# Reshaping a minibinder for a Methanocella DUF2551 protein

Our target is a DUF2551 domain-containing protein from Methanocella.

Target sequence: MVLVRIKDYLSRDKDGRRRAVLEMFLENGPYETKDIDDRLREKNFDVKNKGTPAMVGLMGSKTGILSVDVTGDHNVYSIKEKYKHLVREALRETENA

Starting minibinder: MKKKRNRNLSKKRKRKLIDFLEGMIEEFAEDDDEEGVRKAKELIKKIENNSEKEAIAEFIEFFLPGESFLKEFFRIIIKGA

Predicted structure:
């Protein structure tokens, strides 16, 4: 179930990085990994080893919530419209965990 | 399905692939997935030792269910991005 997978993904978020990225995707999209890097650095996360492609790829693999467009020079990602409601719910329900 | 143009990974492409695998290690560690960490480290060593074809094949076999990060992985291999 998608909601359960999103909540499980967030339950492992030790420094809030996963939450910050999901919140970014709810603002609008699509985003490439550079956009995510810039936002994480803006929020003072340590963004090293260019690990964001792996993070976003595994987020999509674990939750199934991401749409990816591979036609351009860089992959761009967004939350599938039908799941945005569940992402908002998961973020709300895990806020006080 | 290898093409002639992809006989050997360039130095730049190898570095990007290693960076991708290091990112996977961080994610697996956060999930307490010791097997994922171990496998990703093995693949990095194979790439550093010029066994990248074996590493690519093993990556695909081990991570087949992860369609989204397979697309990122193949982008590095094919497009060199």

Every structure and every effect on binding described here is predicted by computer, and none is measured.

## The binder's first and fourth helices

We begin with three swaps in the binder: phenylalanine 20 to methionine, glutamate 22 to threonine and aspartate 31 to glutamine. Phe20 rests on the target's Pro53 and Ala54, Glu22 grazes its Asn49, and Asp31 forms salt bridges with its Arg18 and Lys62, plus a backbone hydrogen bond to Arg12.

The predicted loss is large, and the candidate has no reliable placement. Removing the ring or the charge could be responsible. The starting design remains our template, the best so far.

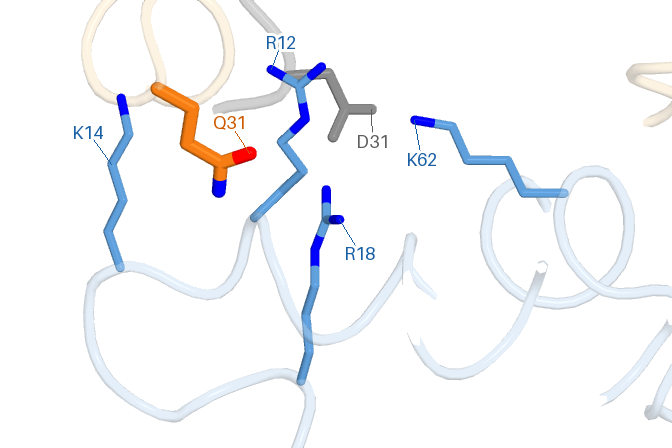
Aspartate 31 to glutamine, overlaid on the earlier pose near Arg12, Lys14, Arg18 and Lys62, with the old side chain gray, the new one orange and target residues blue. These views use one predicted model apiece and draw its polar contacts as dashes; some don't hold up in repeat predictions, and the text doesn't count them.

Next come glutamate 22 to glutamine, glutamate 72 to lysine and lysine 79 to proline. Glu22 skims the target's Asn49, Glu72 hydrogen-bonds to its Asn75 and Tyr77, and Lys79 bonds to its Gly72 backbone.

The modelled interface is about as good as before, so we keep the template. None of the new residues holds a lasting contact, but the binder's Phe69 and Ile76 reach the target's Leu66 and Val70, which may compensate.

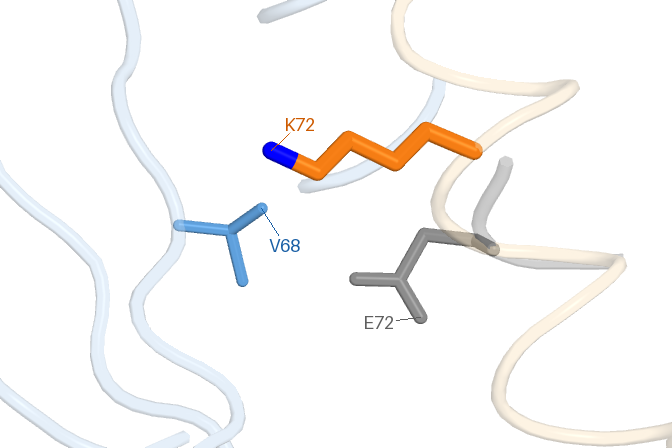
Glutamate 72 to lysine near the target's Val68, with the old binder overlaid on the new pose.

Now consider glutamate 30 to isoleucine alone. Glu30 lies against the target's Arg12 and Lys14, hydrogen-bonds to the Lys14 backbone and pairs with Arg18, but also sits near the like charges of Asp13 and Asp15.

The swap is computed to be neutral and is set aside. Ile30 packs against the target's Arg12. Perhaps shedding the repulsion offsets losing the salt bridge.

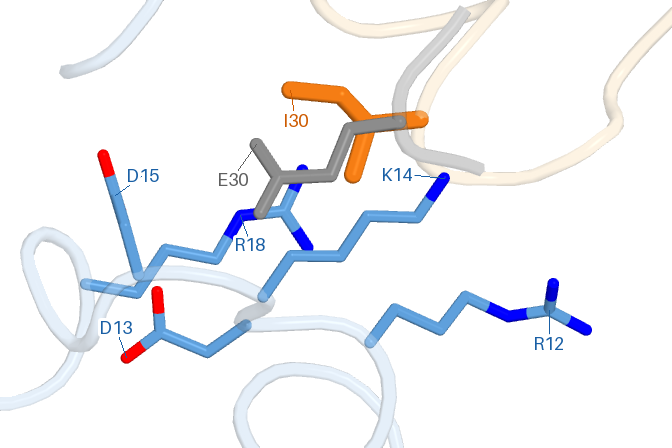
Glutamate 30 to isoleucine beside the target's Arg12, Asp13, Lys14, Asp15 and Arg18.

We turn to serine 68 to proline with arginine 75 to isoleucine. Ser68 brushes the target's Gly57, Gly60 and Ser61, while Arg75 leans on its His74 and bonds to its Asp73 backbone.

There is no clear predicted change, and the template stays. Neither replacement keeps a steady contact, suggesting that the original contacts are dispensable here.

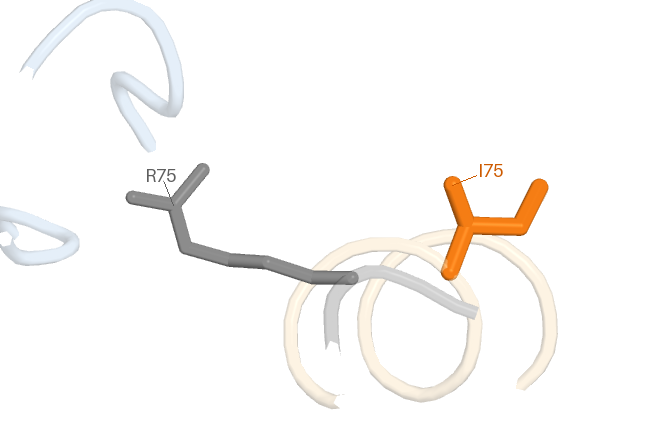
Arginine 75 to isoleucine, with the old binder overlaid on the new pose and no target residue near enough to draw.

Take phenylalanine 20 to leucine, glutamate 26 to aspartate and aspartate 31 to glutamate. Phe20 covers the target's Pro53 and Ala54, Glu26 has no regular partner, and Asp31 pairs with the target's Arg18 and Lys62.

The modelled interface deteriorates, with no trustworthy pose, and we discard the candidate. Every charge is preserved, so side-chain shape or reach probably matters.

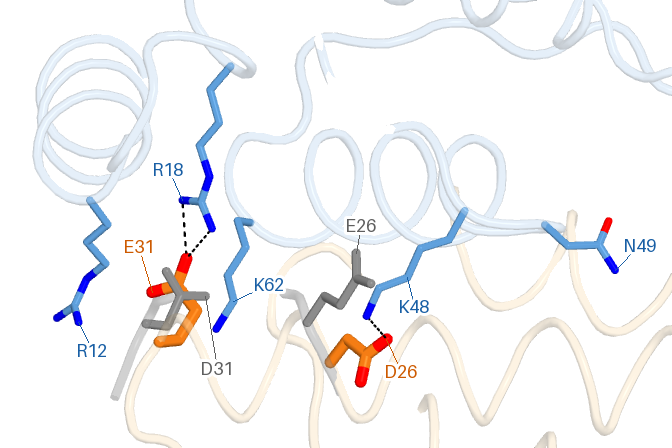
Aspartate 31 to glutamate and glutamate 26 to aspartate, with the target's Arg12, Arg18, Lys48, Asn49 and Lys62.

## The surface from Pro53 to Leu58 and its flanks

Here we combine phenylalanine 20 to methionine with phenylalanine 69 to tyrosine. The first ring meets the target's Pro53 and Ala54, the second its Gly57 and Leu58.

This pair is computed to be strongly unfavorable and is dropped. No dependable pose emerges. A flexible methionine might cover its patch poorly, or tyrosine's hydroxyl might suit the nonpolar surface badly.

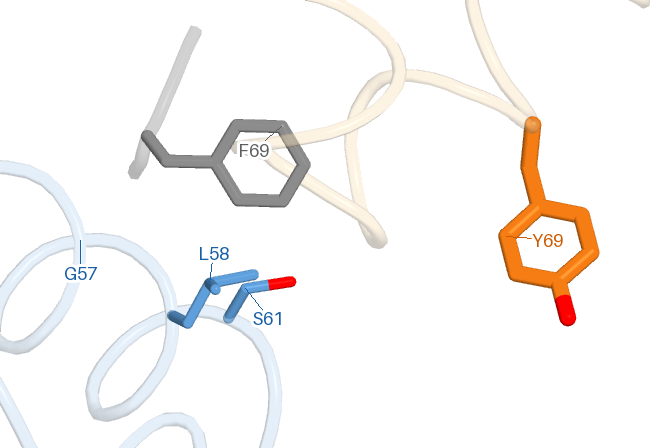
Phenylalanine 69 to tyrosine, overlaid on the earlier pose beside the target's Gly57, Leu58 and Ser61.

Around the edges, we try aspartate 19 to leucine, glutamate 26 to asparagine and arginine 75 to tyrosine. Asp19 only grazes the target's Asn49 and Lys50, Glu26 is unpartnered, and Arg75 contacts the target's Asp73 and His74.

The modelled interface holds level, leaving the template in place. Leu19 packs against the target's Asn49 and Lys50, Asn26 brushes its Lys48, and Tyr75 lies along Asp73, His74 and Asn75. Evidently, extra contacts need not bring a predicted gain.

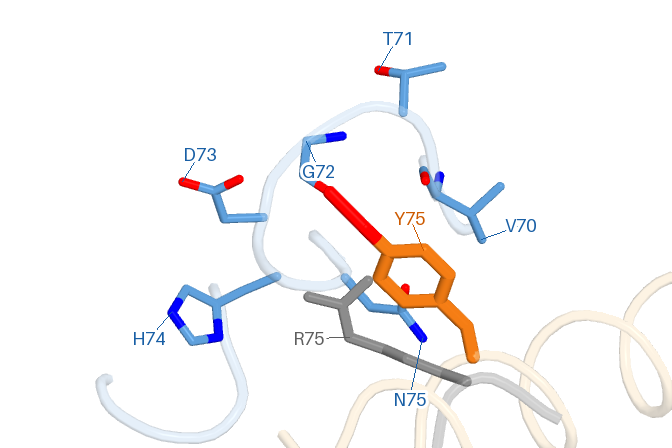
Arginine 75 to tyrosine beside the target's stretch from Val70 to Asn75.

What about phenylalanine 20 to isoleucine with phenylalanine 69 to arginine? These swaps replace the rings on the target's Pro53 and Ala54 and on its Gly57 and Leu58.

We get a large predicted loss, with the binder's position unresolved, and move on. Placing a charge against leucine is plausibly costly, though the branched Ile20 may contribute too.

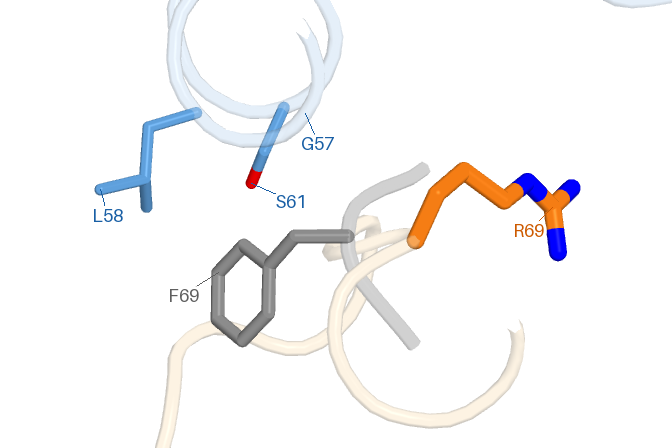
Phenylalanine 69 to arginine, overlaid on the earlier pose near the target's Gly57, Leu58 and Ser61.

Another candidate carries glutamate 27 to threonine, phenylalanine 28 to methionine and aspartate 32 to serine. Glu27 pairs with the target's Arg18 and lies across its Met55 and Leu58. Phe28 has no persistent contact, and Asp32 pairs with the target's Arg12 and Lys14.

The modelled interface deteriorates sharply, and the candidate, which has no credible pose, is rejected. Removing two acids that face basic residues is a likely cause.

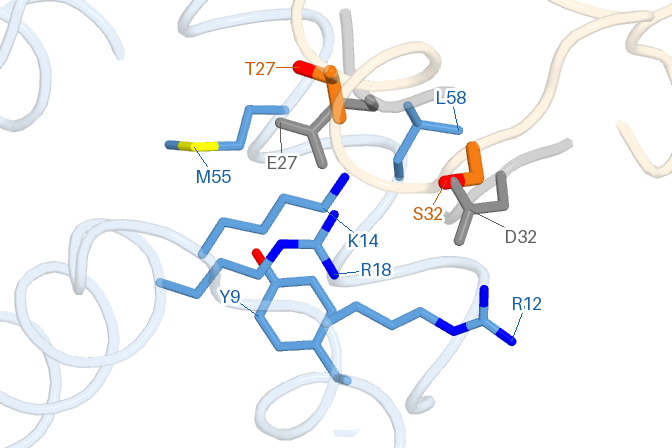
Glutamate 27 to threonine and aspartate 32 to serine, near the target's Arg12, Lys14, Arg18, Met55 and Leu58.

Now we make just one swap, phenylalanine 69 to asparagine, replacing the ring on the target's Gly57 and Leu58.

It is computed to be unfavorable, and Phe69 stays. The pose becomes uncertain, and this time we can assign the effect to one position. A small polar amide probably cannot supply the nonpolar cover this patch favors.

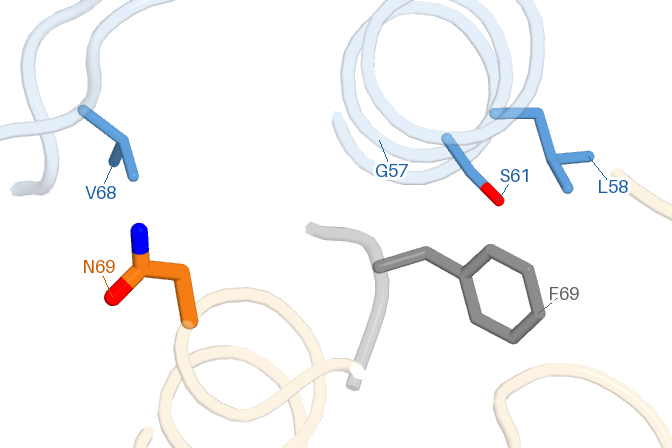
Phenylalanine 69 to asparagine, overlaid on the earlier pose with the target's Gly57, Leu58, Ser61 and Val68.

Then come glutamate 30 to arginine, aspartate 31 to tryptophan and arginine 75 to threonine. Both acids pair with the target's Arg18, Asp31 also reaches its Lys62, and Arg75 touches its Asp73 and His74.

The result is a heavy predicted loss without a settled pose, so nothing carries forward. Bringing positive charge and bulk to a largely basic patch may explain it.

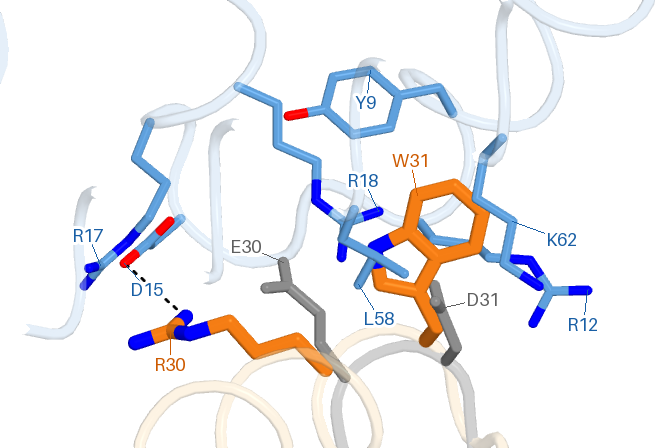
Glutamate 30 to arginine and aspartate 31 to tryptophan, near the target's Arg12, Asp15, Arg17, Arg18 and Lys62.

## Around the target's Ser61

In a binder loop, we change glycine 66 to tyrosine. The glycine hardly reaches the target's Ser61.

The modelled interface improves, and this becomes the template. Tyr66 packs against that serine, probably supplying surface that glycine cannot. The binder's Asp19, Glu26 and Glu27 also gain contacts with the target's Lys50, Lys48 and Ala54, respectively, although Asp31 and Asp32 each lose a salt bridge.

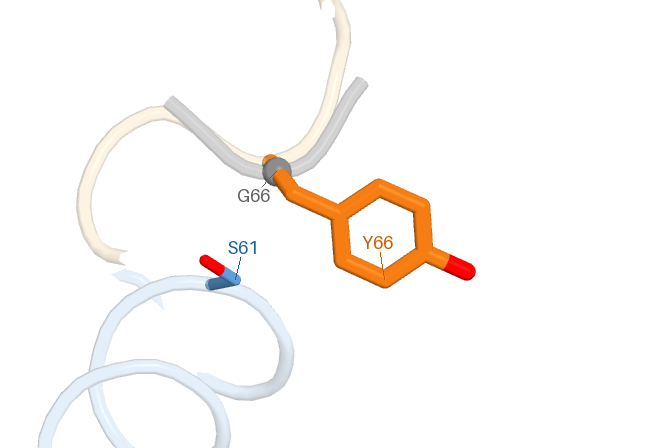
Glycine 66 to tyrosine beside the target's Ser61.

On that template we make leucine 43 to isoleucine and phenylalanine 69 to leucine. Leu43 has no steady contact with the target. Phe69 now touches the target's Ala54, Gly57 and Leu58, with a backbone hydrogen bond to its Ser61.

The predicted gain is large, and both swaps enter the template. Leu69 keeps the contacts with the target's Gly57, Leu58 and Ser61 and adds a hydrogen bond between its own backbone and that of Gly57. The binder's Tyr66 reaches the target's Leu58, and Asp31 regains its bridge to the target's Lys62. A smaller side chain that is still hydrophobic may let the backbones approach. Ile43 remains unengaged, but we cannot exclude an effect through the binder's fold.

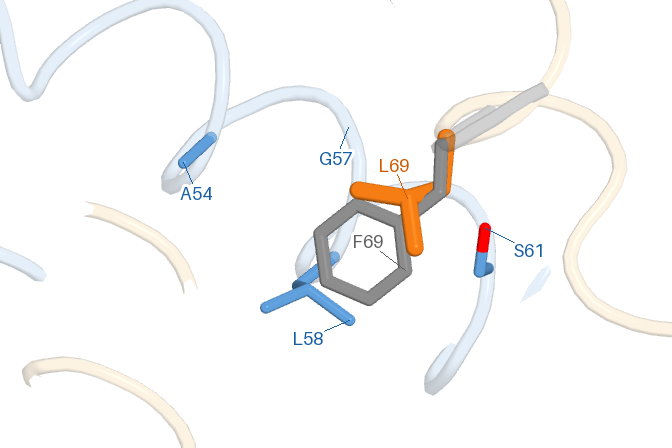
Phenylalanine 69 to leucine with the target's Ala54, Gly57, Leu58 and Ser61.

## The Arg18 patch and the strand near Tyr77

We now test phenylalanine 20 to tryptophan, glutamate 27 to glutamine and glutamate 30 to glutamine. Phe20 sits on the target's Pro53 and Ala54, and both glutamates form salt bridges with its Arg18.

Together they are computed to be highly unfavorable, and the template stands. Trp20 extends to the target's Lys50, Gln27 hydrogen-bonds to its Arg18, and Gln30 lies against Lys14 and Arg18. Both salt bridges are gone, as are the binder's Ser68 contacts with the target's Gly57, Gly60 and Ser61. Lost charge pairing, or a bigger ring shifting the binder, could account for the result.

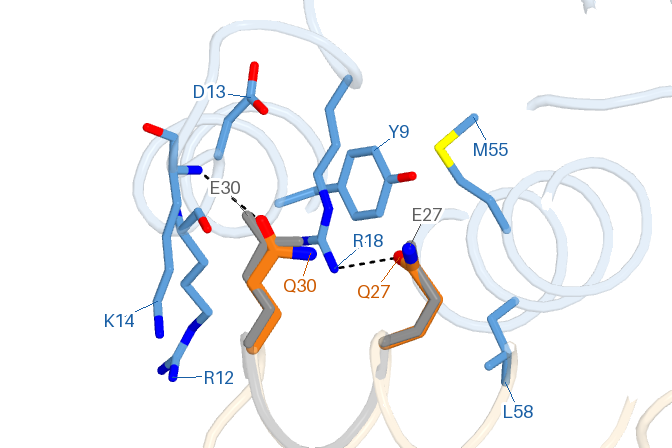
Glutamate 30 to glutamine and glutamate 27 to glutamine, near the target's Arg12, Lys14, Arg18, Met55 and Leu58.

Glutamate 30 to isoleucine returns, alongside lysine 71 to alanine and arginine 75 to glutamine. Glu30 pairs with the target's Arg18 but lies near its Asp13. Lys71 touches the target's Val68 and Val70 and makes a backbone hydrogen bond to its Asn75, while Arg75 rests on its His74.

Here we see a predicted gain, and all three swaps join the template. Ile30 packs against the target's Arg12 and Lys14 and makes a backbone hydrogen bond to Arg12. Ala71 keeps its backbone bond, and Gln75 bonds to the backbone of the target's Asp73 and Asn75. Less repulsion and better polar pairing may both help. Since Ile30 alone was neutral on the starting design, we cannot single it out.

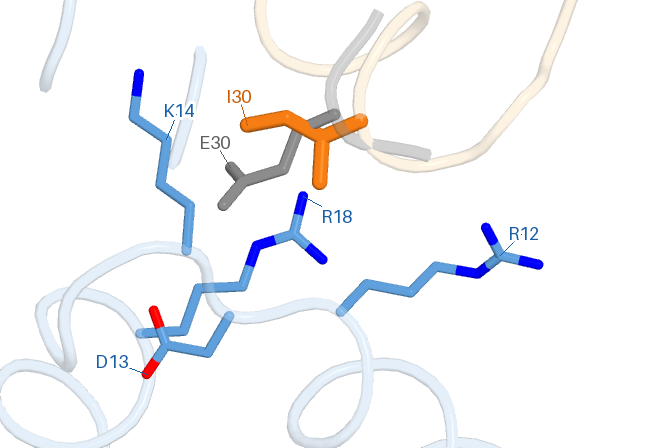
Glutamate 30 to isoleucine with the target's Arg12, Asp13, Lys14 and Arg18.

Consider lysine 16 to arginine, glutamate 26 to alanine and aspartate 31 to alanine. Lys16 lies against the target's Lys50, Glu26 skims its Lys48, and Asp31 touches its Arg12 and pairs with Arg18.

The modelled interface deteriorates, so we retain the template. Arg16 sits near the like charge of the target's Lys50, Ala26 has no lasting contact, and Ala31 merely grazes the target's Arg12. Repulsion and the missing salt bridge are both plausible causes.

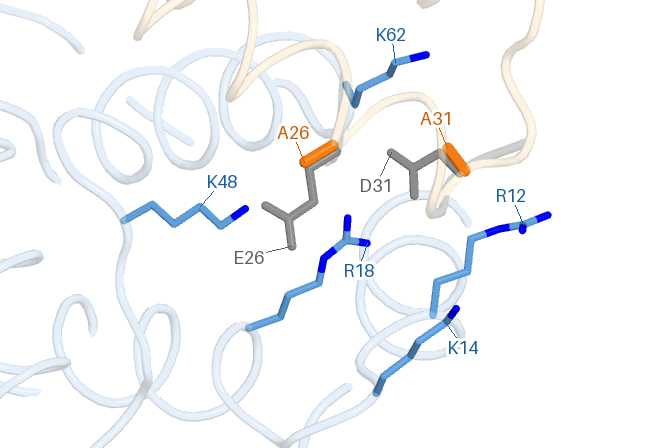
Aspartate 31 to alanine and glutamate 26 to alanine, with the target's Arg12, Lys14, Arg18, Lys48 and Lys62.

We also try glutamate 72 to leucine by itself. Glu72 packs against the target's Pro53 and Tyr77 and hydrogen-bonds to its Asn75 and Tyr77.

This brings a predicted loss and is not kept. Leu72 touches the target's Val68, Asn75 and Tyr77 without those hydrogen bonds, and the binder's Lys16, Asp19 and Phe28 lose contacts. The candidate with Lys72 gave up the same bonds at no net cost, so their value may depend on the surrounding design.

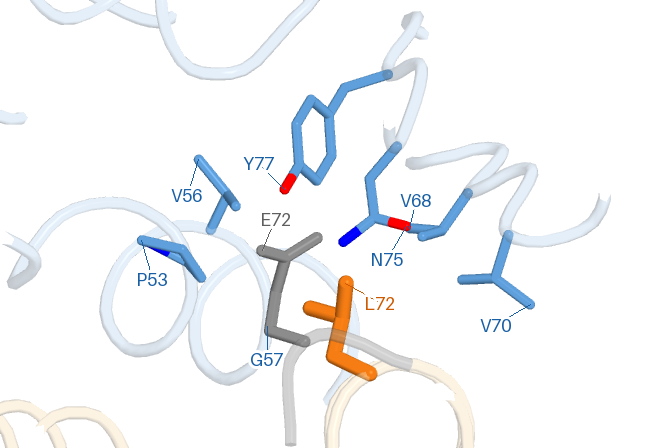
Glutamate 72 to leucine near the target's Pro53, Val68, Asn75 and Tyr77.

## What the target favors

The best design overall carries six swaps, which give it Ile30, Ile43, Tyr66, Leu69, Ala71 and Gln75. Its modelled interface is greatly improved over the start and is predicted with confidence.

Final minibinder: MKKKRNRNLSKKRKRKLIDFLEGMIEEFAIDDDEEGVRKAKEIIKKIENNSEKEAIAEFIEFFLPYESLLAEFFQIIIKGA

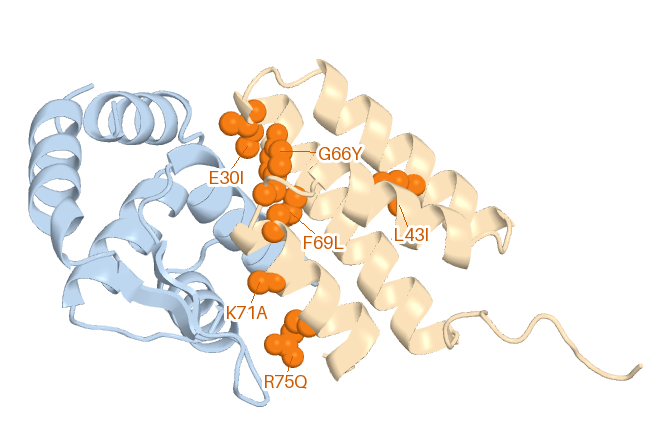
The whole final complex, with the target pale blue, the binder pale orange and side chains that differ from the start as orange spheres.

The predictions favor hydrophobic cover for the target's surface from Pro53 to Leu58. In the binder, that means Phe20 on Pro53 and Ala54, with Met24, Phe28 and Leu69 around Leu58, and Tyr66 spanning Leu58 and Ser61. Every candidate replacing Phe20 shows a predicted loss, though that swap never comes alone.

The target's Arg12, Arg18 and Lys62 favor acidic partners, supplied by the binder's Glu27, Asp31, Asp32 and Asp33. Binder position 30, near the target's own acids, can take isoleucine. Around the target's Asn75 and Tyr77, the predictions favor hydrogen bonding from the binder's Glu72, accompanied by Gln75 and Lys79, although position 75 tolerates varied side chains.

They argue against polar or charged side chains at binder position 69, leucine at 72, and stripping the acids from positions 27 and 31.